# Mutations in a minibinder against a peptidyl-prolyl cis-trans isomerase

Target isomerase: MSNEKMTFHLDTGDVEIKLRPDLAPNHVARITELAAEGFYDGVVFHRVIAGFMAQGGDPTGTGMSGSDKPDLDQEFSKEPHVEGTCSMARTMDPNSANSQFFICLDDAGFLDGQYTVWGEVTSGMEAVHALPKGEPPAQPGAIKSVTLG

Starting minibinder, 86 residues: GLSKKQQKIVDELFDKIREKAKEKYPNASDEKVDEVVDEAKEMFEGDLEKADDEEEFKKRVDKYTKLAEENGYLSVLPYARELKAQ

Co-folded model of the target and the binder:
Amino acid sequence: MSNEKMTFHLDTGDVEIKLRPDLAPNHVARITELAAEGFYDGVVFHRVIAGFMAQGGDPTGTGMSGSDKPDLDQEFSKEPHVEGTCSMARTMDPNSANSQFFICLDDAGFLDGQYTVWGEVTSGMEAVHALPKGEPPAQPGAIKSVTLG
Amino acid sequence: GLSKKQQKIVDELFDKIREKAKEKYPNASDEKVDEVVDEAKEMFEGDLEKADDEEEFKKRVDKYTKLAEENGYLSVLPYARELKAQ
Repeated sequence: MSNEKMTFHLDTGDVEIKLRPDLAPNHVARITELAAEGFYDGVVFHRVIAGFMAQGGDPTGTGMSGSDKPDLDQEFSKEPHVEGTCSMARTMDPNSANSQFFICLDDAGFLDGQYTVWGEVTSGMEAVHALPKGEPPAQPGAIKSVTLG
Repeated sequence: GLSKKQQKIVDELFDKIREKAKEKYPNASDEKVDEVVDEAKEMFEGDLEKADDEEEFKKRVDKYTKLAEENGYLSVLPYARELKAQ
């Protein structure tokens, strides 16, 4: 059985996420693989926009990089982007997701069907809302560590 | 689809977004900025076409306009590895 949840231990508090392999099996596998390797440890949320989303998953903190693993093909679904939705960043190419992800801070329905939803926050949205804002924030919040299960 | 009046509102919004995006991302080519803005416009048009009535259309336009204006005009998309913020 795959893990059904993960917890991001952020500077601002813990965020529990229900994984959705029913929507995006390959994206869930990527995120959990990277988490297990410690890839996200210390990685900042480099782009946090009030009323929209918090984006991270680039170990350089610049938004220009990802992992050395191959890009993922899209796993678009009908799942709506609402507050707490965990989804995957990409280039203009729909088949270019890698390691960067975002957590929605509000409804973002214009993304529906165009970005791969892989999870949903079940606890700790206050910690996501508390992340420093900016592109990049002056003092970005970070993932301290990730727990699987 | 969008009415003629609705389409004009969206076109004018995205003309402004394109102008501001070119100012914000001076290290990106005009062609790359245009491609990203065109993609965003297509997504917004698709969402706006789903509005049940004129009131919901206006609500969505106001939200997206405010989001773009407050946070920089290309910040409305969670893009990675194509553009960097200033």

The site centred on a hydrophobic pocket lined by the target's Phe52, Met53, Phe102, Leu111 and Tyr115, with Arg47 alongside. Target loops surrounded it, presenting Met64, Arg90 through Met92, Asp106 through Phe110, and Glu135.

The starting binder placed Pro78, from the loop between its third and fourth helices, in this pocket. Its second and third helices covered the target's Phe110, while its fourth lay against the target's Met64 and Met92. All structures and binding changes here were computed by a model assessing predicted interfaces, and none was measured.

## Met43 to Val, Pro78 to Gln and Tyr79 to Trp

This design was predicted to bind far more weakly than the start, and could not be placed reliably. Met43, in the binder's second helix, had touched the target's Gln114 and Tyr115, and Tyr79 its Met92. A polar glutamine may have suited the pocket poorly, but any of these mutations could have been responsible.

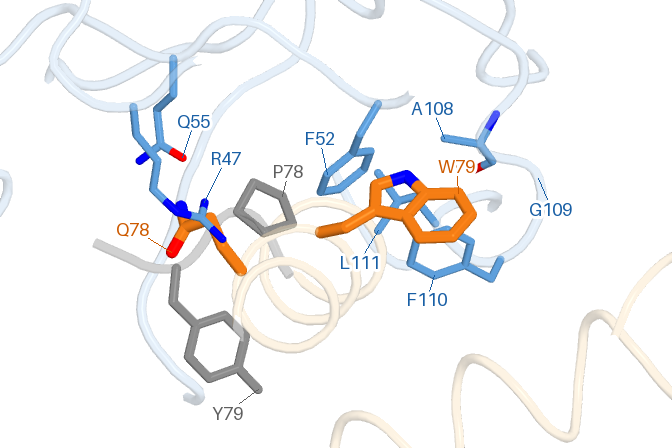
Tyr79 to Trp and Pro78 to Gln on the earlier pose, with old side chains gray, new ones orange, and target residues including Phe52 and Leu111 blue. Each close-up shows one of several predicted models, with close polar atoms joined by dashes; only those that persist from model to model count as bonds in the text.

## Met43 to Trp, Asn71 to Leu and Pro78 to Gln

The modelled interface deteriorated sharply from the start, leaving no dependable binding arrangement. The binder's Asn71, in the third helix, had rested on the target's Ile49. Gln78 was again a suspect, though again not isolated.

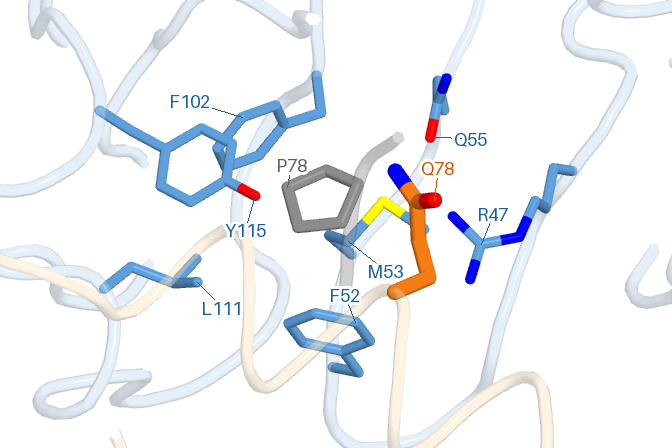
Pro78 to Gln, overlaid on the earlier pose among the target's Phe52, Phe102 and Tyr115.

## Pro78 to Met

Predicted binding tightened, making this the best design so far. Proline had contacted the target's Phe102, Leu111 and Tyr115; methionine exchanged Phe102 for Phe52. Its longer, flexible, nonpolar side chain plausibly fitted the pocket better. The binder's Tyr79 gained hydrogen bonds to the target's Arg90 and Tyr115, although its backbone bond to Gln55 disappeared, as did that between binder Ala80 and target Arg90.

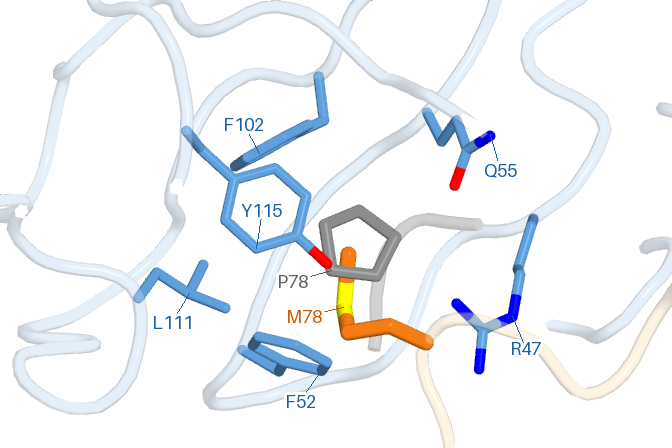
Pro78 to Met beside the target's Phe52, Phe102, Leu111 and Tyr115.

## Phe44 to Tyr and Glu82 to Tyr

Against the Met78 design, this pair was predicted to bind much more weakly, with no trustworthy placement. Phe44, in the binder's second helix, had met the target's Phe110, while Glu82, in the fourth, only grazed its Thr91 and Met92. A buried hydroxyl or added bulk might have been the cost.

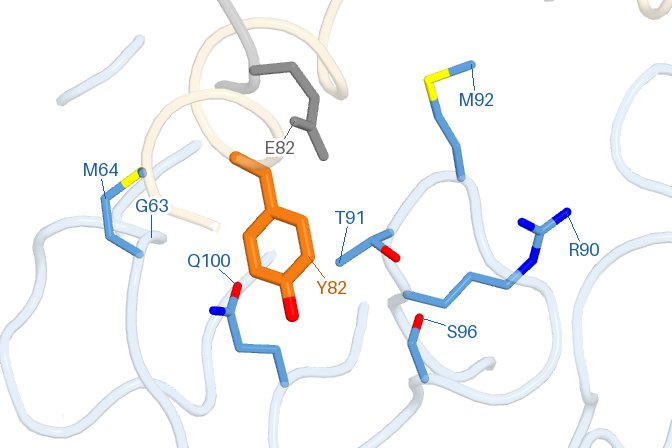
Glu82 to Tyr on the earlier pose, near the target's Thr91 and Met92.

## Phe44 to Trp, Asn71 to Ile and Tyr79 to Thr

The modelled interface deteriorated greatly, and no credible complex emerged. The binder's Asn71 had hydrogen-bonded to the target's Ala50 backbone, and Tyr79 to its Arg90 and Tyr115. Isoleucine's side chain offered no hydrogen bond, threonine less reach and tryptophan more bulk, but their effects could not be separated.

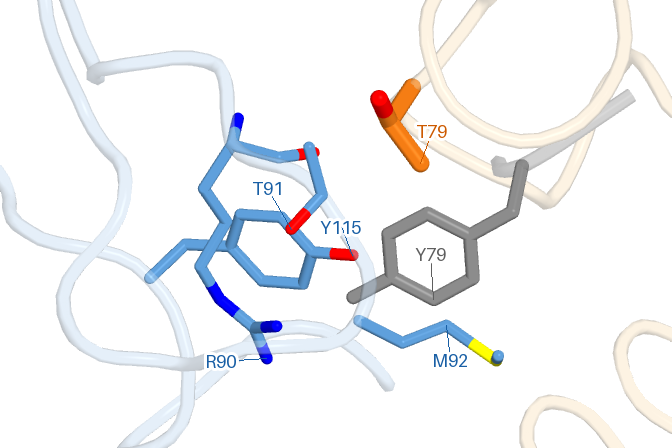
Tyr79 to Thr with the target's Arg90, Met92 and Tyr115.

## Asp47 to Ala, Leu77 to Arg and Arg81 to Lys

Far weaker binding was predicted, and the binder's position became uncertain. Its second-helix Asp47 had lain against the target's Gly109 and Phe110, and its fourth-helix Arg81 had bonded to the target's Gly63 backbone. Loop residue Leu77 had held the target's Arg47 through its backbone, so an arginine there may have introduced charge repulsion.

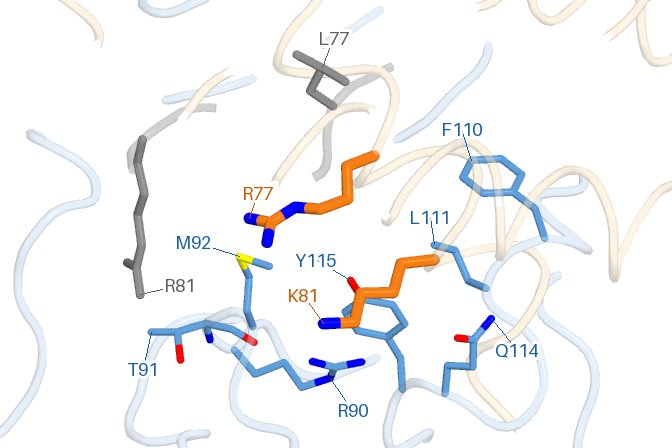
Arg81 to Lys and Leu77 to Arg on the earlier pose, with the target's Arg90, Phe110 and Tyr115.

## Asp47 to Leu, Asn71 to Phe and Ser75 to Tyr

These mutations left the modelled interface much poorer, without a reliable pose. The binder's loop residue Ser75 had touched the target's Ile49 and hydrogen-bonded to its Arg47 and Glu135. Aromatic rings at both 71 and 75 may have crowded Ile49 and displaced polar contacts.

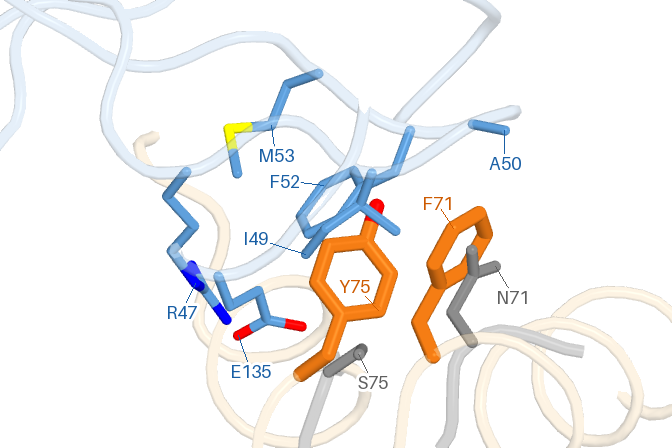
Asn71 to Phe and Ser75 to Tyr, overlaid on the earlier pose near the target's Ile49 and Glu135.

## Glu82 to Leu

This mutation alone made predicted binding far weaker and the placement unreliable. Glu82 had only brushed the target's Thr91 and Met92, so its contacts did not explain the loss.

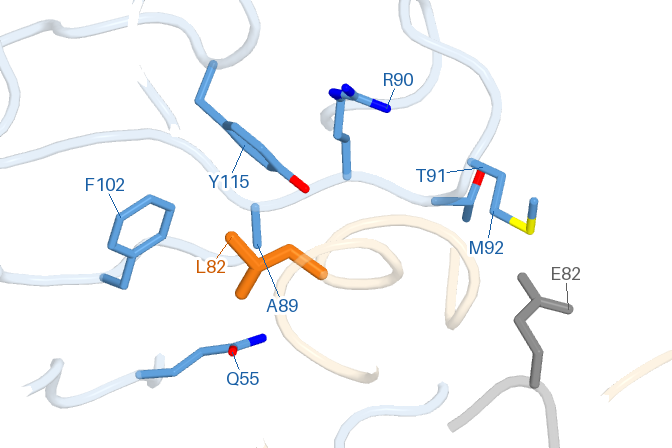
Glu82 to Leu on the earlier pose, beside the target's Thr91 and Met92.

## Lys63 to Gly and Met78 to Arg

The modelled interface deteriorated severely, with no convincing arrangement remaining. The binder's Lys63 had formed a salt bridge with the target's Asp106. Glycine removed that charge and may have loosened the third helix, while arginine at 78 probably suited the hydrophobic pocket badly.

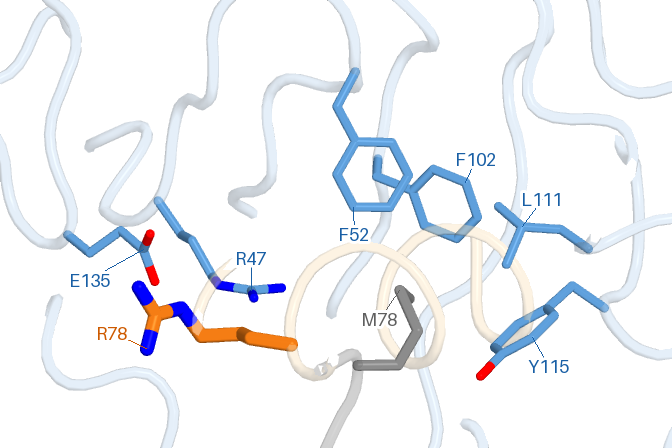
Met78 to Arg on the earlier pose, among the target's Phe52, Phe102 and Leu111.

## Asp47 to Tyr and Tyr79 to Asp

This pair was predicted to bind far more tightly, and joined Met78 in the best design so far. Tyr47 kept aspartate's contacts with the target's Gly109 and Phe110, a nonpolar patch that plausibly preferred a ring to a charge. Asp79 still touched the target's Met92 but gave up tyrosine's hydrogen bonds, and the binder's Met78 now reached the target's Phe102. This design alone could not apportion the gain.

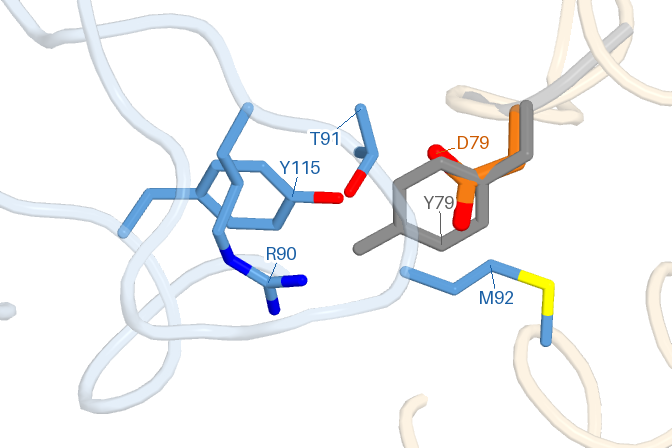
Tyr79 to Asp near the target's Arg90, Thr91 and Met92.

## Glu35 to Gln, Tyr64 to Thr and Met78 to Ile

Predicted binding fell far below the new best design. Gln35, in the binder's second helix, stayed on the target's Met92, but Thr64, in the third, lost tyrosine's contact with the target's Phe110. Ile78 occupied the pocket and added the target's Met53, yet lacked methionine's backbone hydrogen bond to Arg47. Either loss could have mattered.

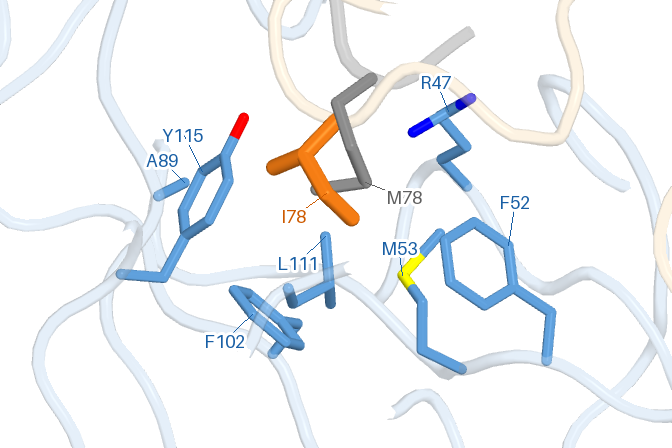
Met78 to Ile among the target's Arg47, Phe52, Met53 and Phe102.

## Asp79 to Tyr

The modelled interface probably deteriorated, so Asp79 stayed. Tyrosine regained a hydrogen bond to the target's Arg90 and touched Thr91 as well as Met92, without apparent benefit. This tentatively suggested that aspartate had contributed to the earlier gain, for reasons the contacts did not reveal.

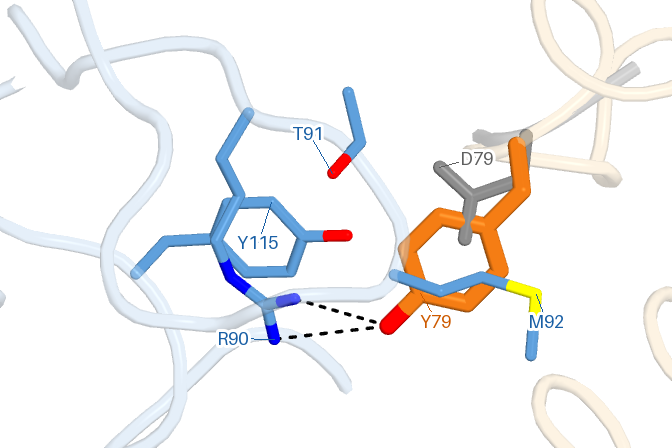
Asp79 to Tyr beside the target's Arg90, Thr91 and Met92.

## Tyr64 to Phe

Predicted binding was essentially unchanged, and Tyr64 was kept. Both rings lay against the target's Phe110, suggesting that the hydroxyl was dispensable. Threonine's earlier loss of this contact was consistent with a need for the ring.

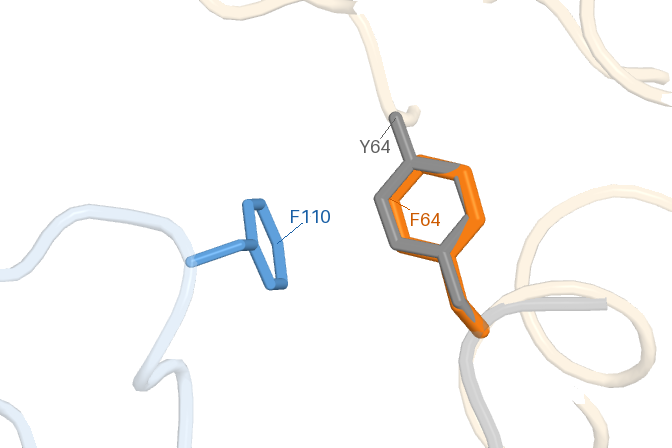
Tyr64 to Phe against the target's Phe110.

## Asp52 to Lys, Leu74 to Ala and Ala85 to Ser

The modelled interface improved, and all three loop mutations were carried forward. Before and after, binder position 52 made no lasting target contact, 74 skimmed the target's Arg47, and 85 its Met64. Elsewhere, salt bridges formed from binder Lys24 to target Glu135 and from binder Lys63 to target Asp107, and Asn71 bonded to the target's Ala50 backbone. The benefit may therefore have been indirect, and no single mutation could be credited.

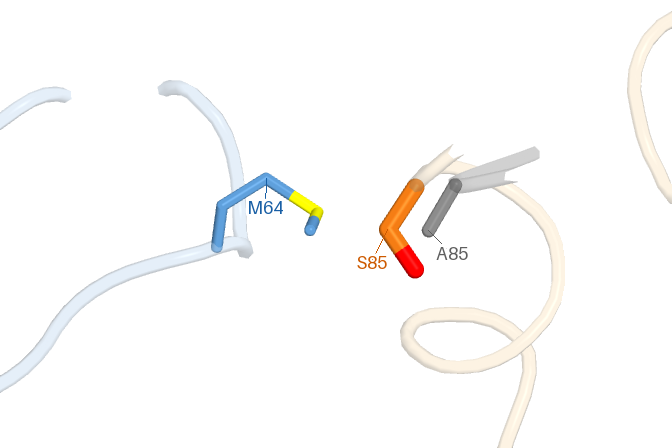
Ala85 to Ser near the target's Met64.

## Arg81 to Tyr

This design was predicted to bind about as tightly as the best design so far, and was not adopted. Arginine had bonded to the target's Gly63 backbone and touched Met64 and Thr91. Tyrosine instead leaned on the target's His46, Arg47 and Gly63, apparently an even trade.

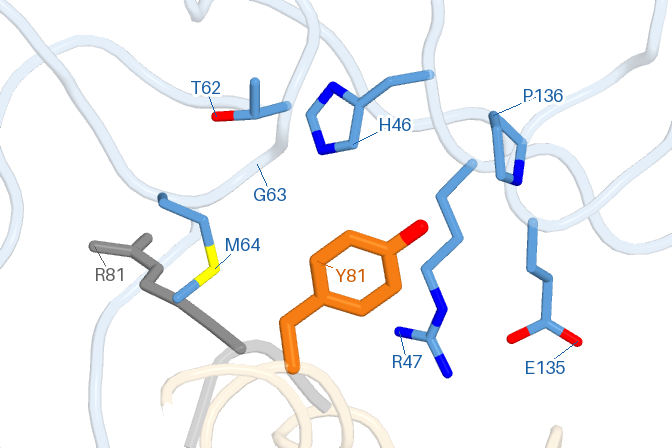
Arg81 to Tyr with the target's His46, Arg47, Gly63 and Met64.

## Arg81 to Lys

The modelled interface held level, and Arg81 remained. Lysine preserved the packing against the target's Met64 and Thr91 without the Gly63 hydrogen bond, suggesting that this bond contributed little.

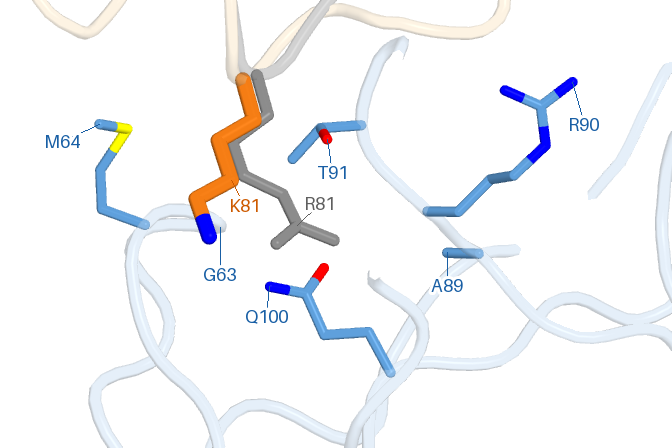
Arg81 to Lys beside the target's Gly63, Met64 and Thr91.

## Met43 to Tyr, Ser75 to Asn and Val76 to Met

Weaker binding was predicted for this combination. Tyr43 left the target's Tyr115 and bonded to its Arg90, which lost a salt bridge to the binder's Glu39. Asn75 lacked serine's bond to the target's Glu135. Met76 reached the target's Phe110, where valine had grazed Phe52, but Met78 lost its backbone bond to the target's Arg47. The new contacts may have come at the cost of the loop's seating.

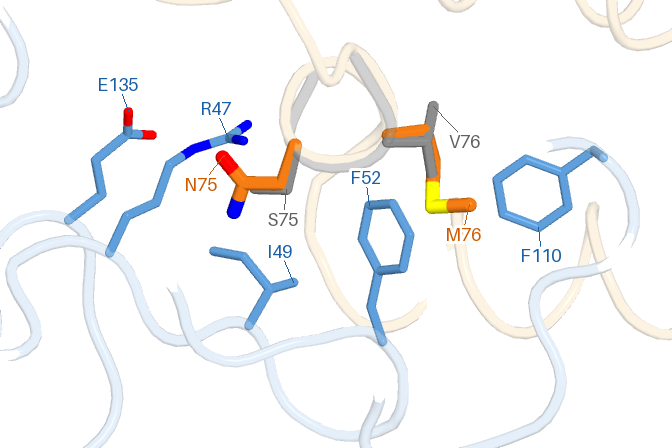
Ser75 to Asn and Val76 to Met with the target's Arg47, Ile49, Phe110 and Glu135.

## Asn71 to Ser, Arg81 to Thr and Glu82 to Leu

Here the modelled interface deteriorated. The shorter Ser71 scarcely reached the target's Ile49 and lost the Ala50 bond, Thr81 touched only the target's Gly63, and Leu82 made marginal contact with its Met92. The backbone bond from binder Met78 to target Arg47 also disappeared. Leu82, unfavorable alone earlier, may have contributed.

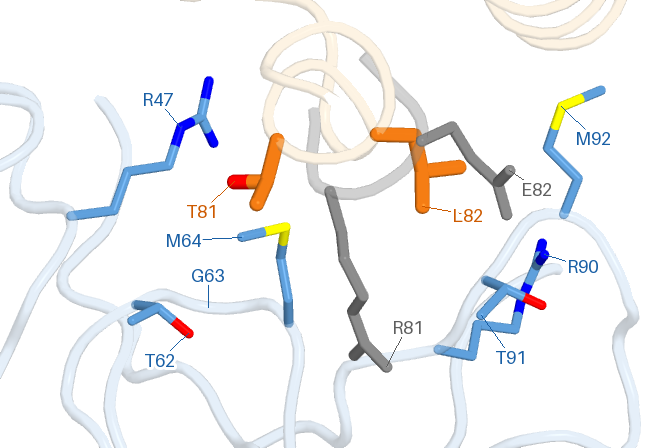
Arg81 to Thr and Glu82 to Leu near the target's Gly63, Met64 and Met92.

## Lys58 to Gln

Predicted binding barely moved, and Lys58 was retained. Neither side chain at this third-helix position made persistent contact with the target.

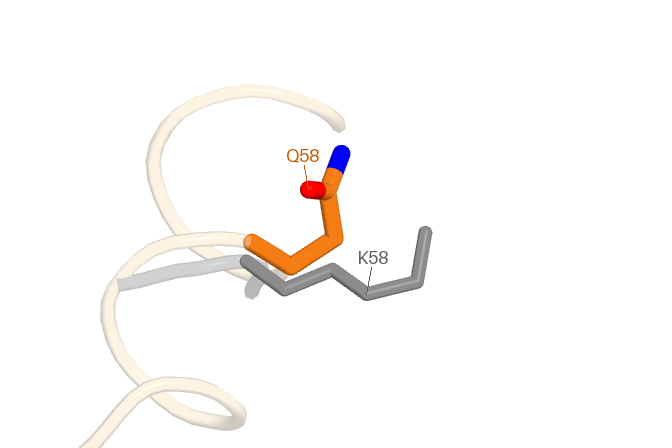
Lys58 to Gln, with no target residue close enough to draw.

## The final design

The best design overall combined Asp47 to Tyr, Asp52 to Lys, Leu74 to Ala, Pro78 to Met, Tyr79 to Asp and Ala85 to Ser. It was predicted to bind far more tightly than the start, with a confidently modelled interface.

Final sequence: GLSKKQQKIVDELFDKIREKAKEKYPNASDEKVDEVVDEAKEMFEGYLEKAKDEEEFKKRVDKYTKLAEENGYASVLMDARELKSQ

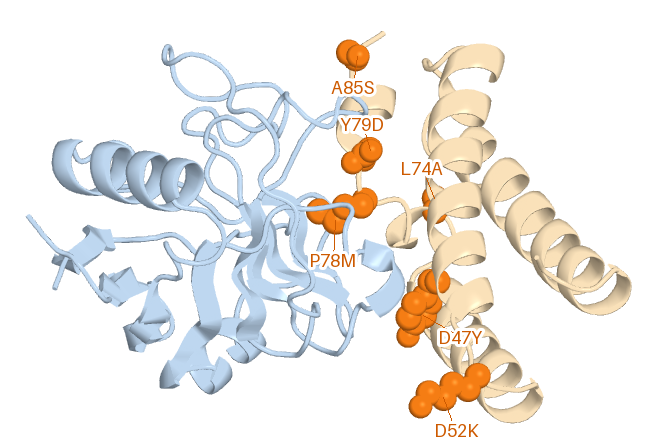
The final complex, with the target pale blue, the binder pale orange and side chains that differ from the start as orange spheres.

## What the target wanted from a binder

The predictions favored a flexible hydrophobic side chain in the pocket, with methionine at binder position 78 outperforming proline. Designs carrying glutamine, arginine or isoleucine there fared much worse, though always alongside other mutations. The backbones of binder residues 75, 77 and 78 held the target's Arg47, and losing the bond from 78 repeatedly accompanied weaker predicted binding.

Around the pocket, the favored design set aromatic rings at 47 and 64 against the target's Phe110, compact polar Asn71 and Ser75 beside its Ile49, and Met43 against its Tyr115. Aspartate was probably preferable to tyrosine at 79. The binder's Lys24, Glu39 and Lys63 supplied complementary charges, while position 81 accepted arginine, lysine or tyrosine.

The predictions argued against leucine at 82 and, less directly, against bulky replacements at 44, 71 and 75 or removing the ring at 64. Additional contacts alone did not reliably improve the modelled interface.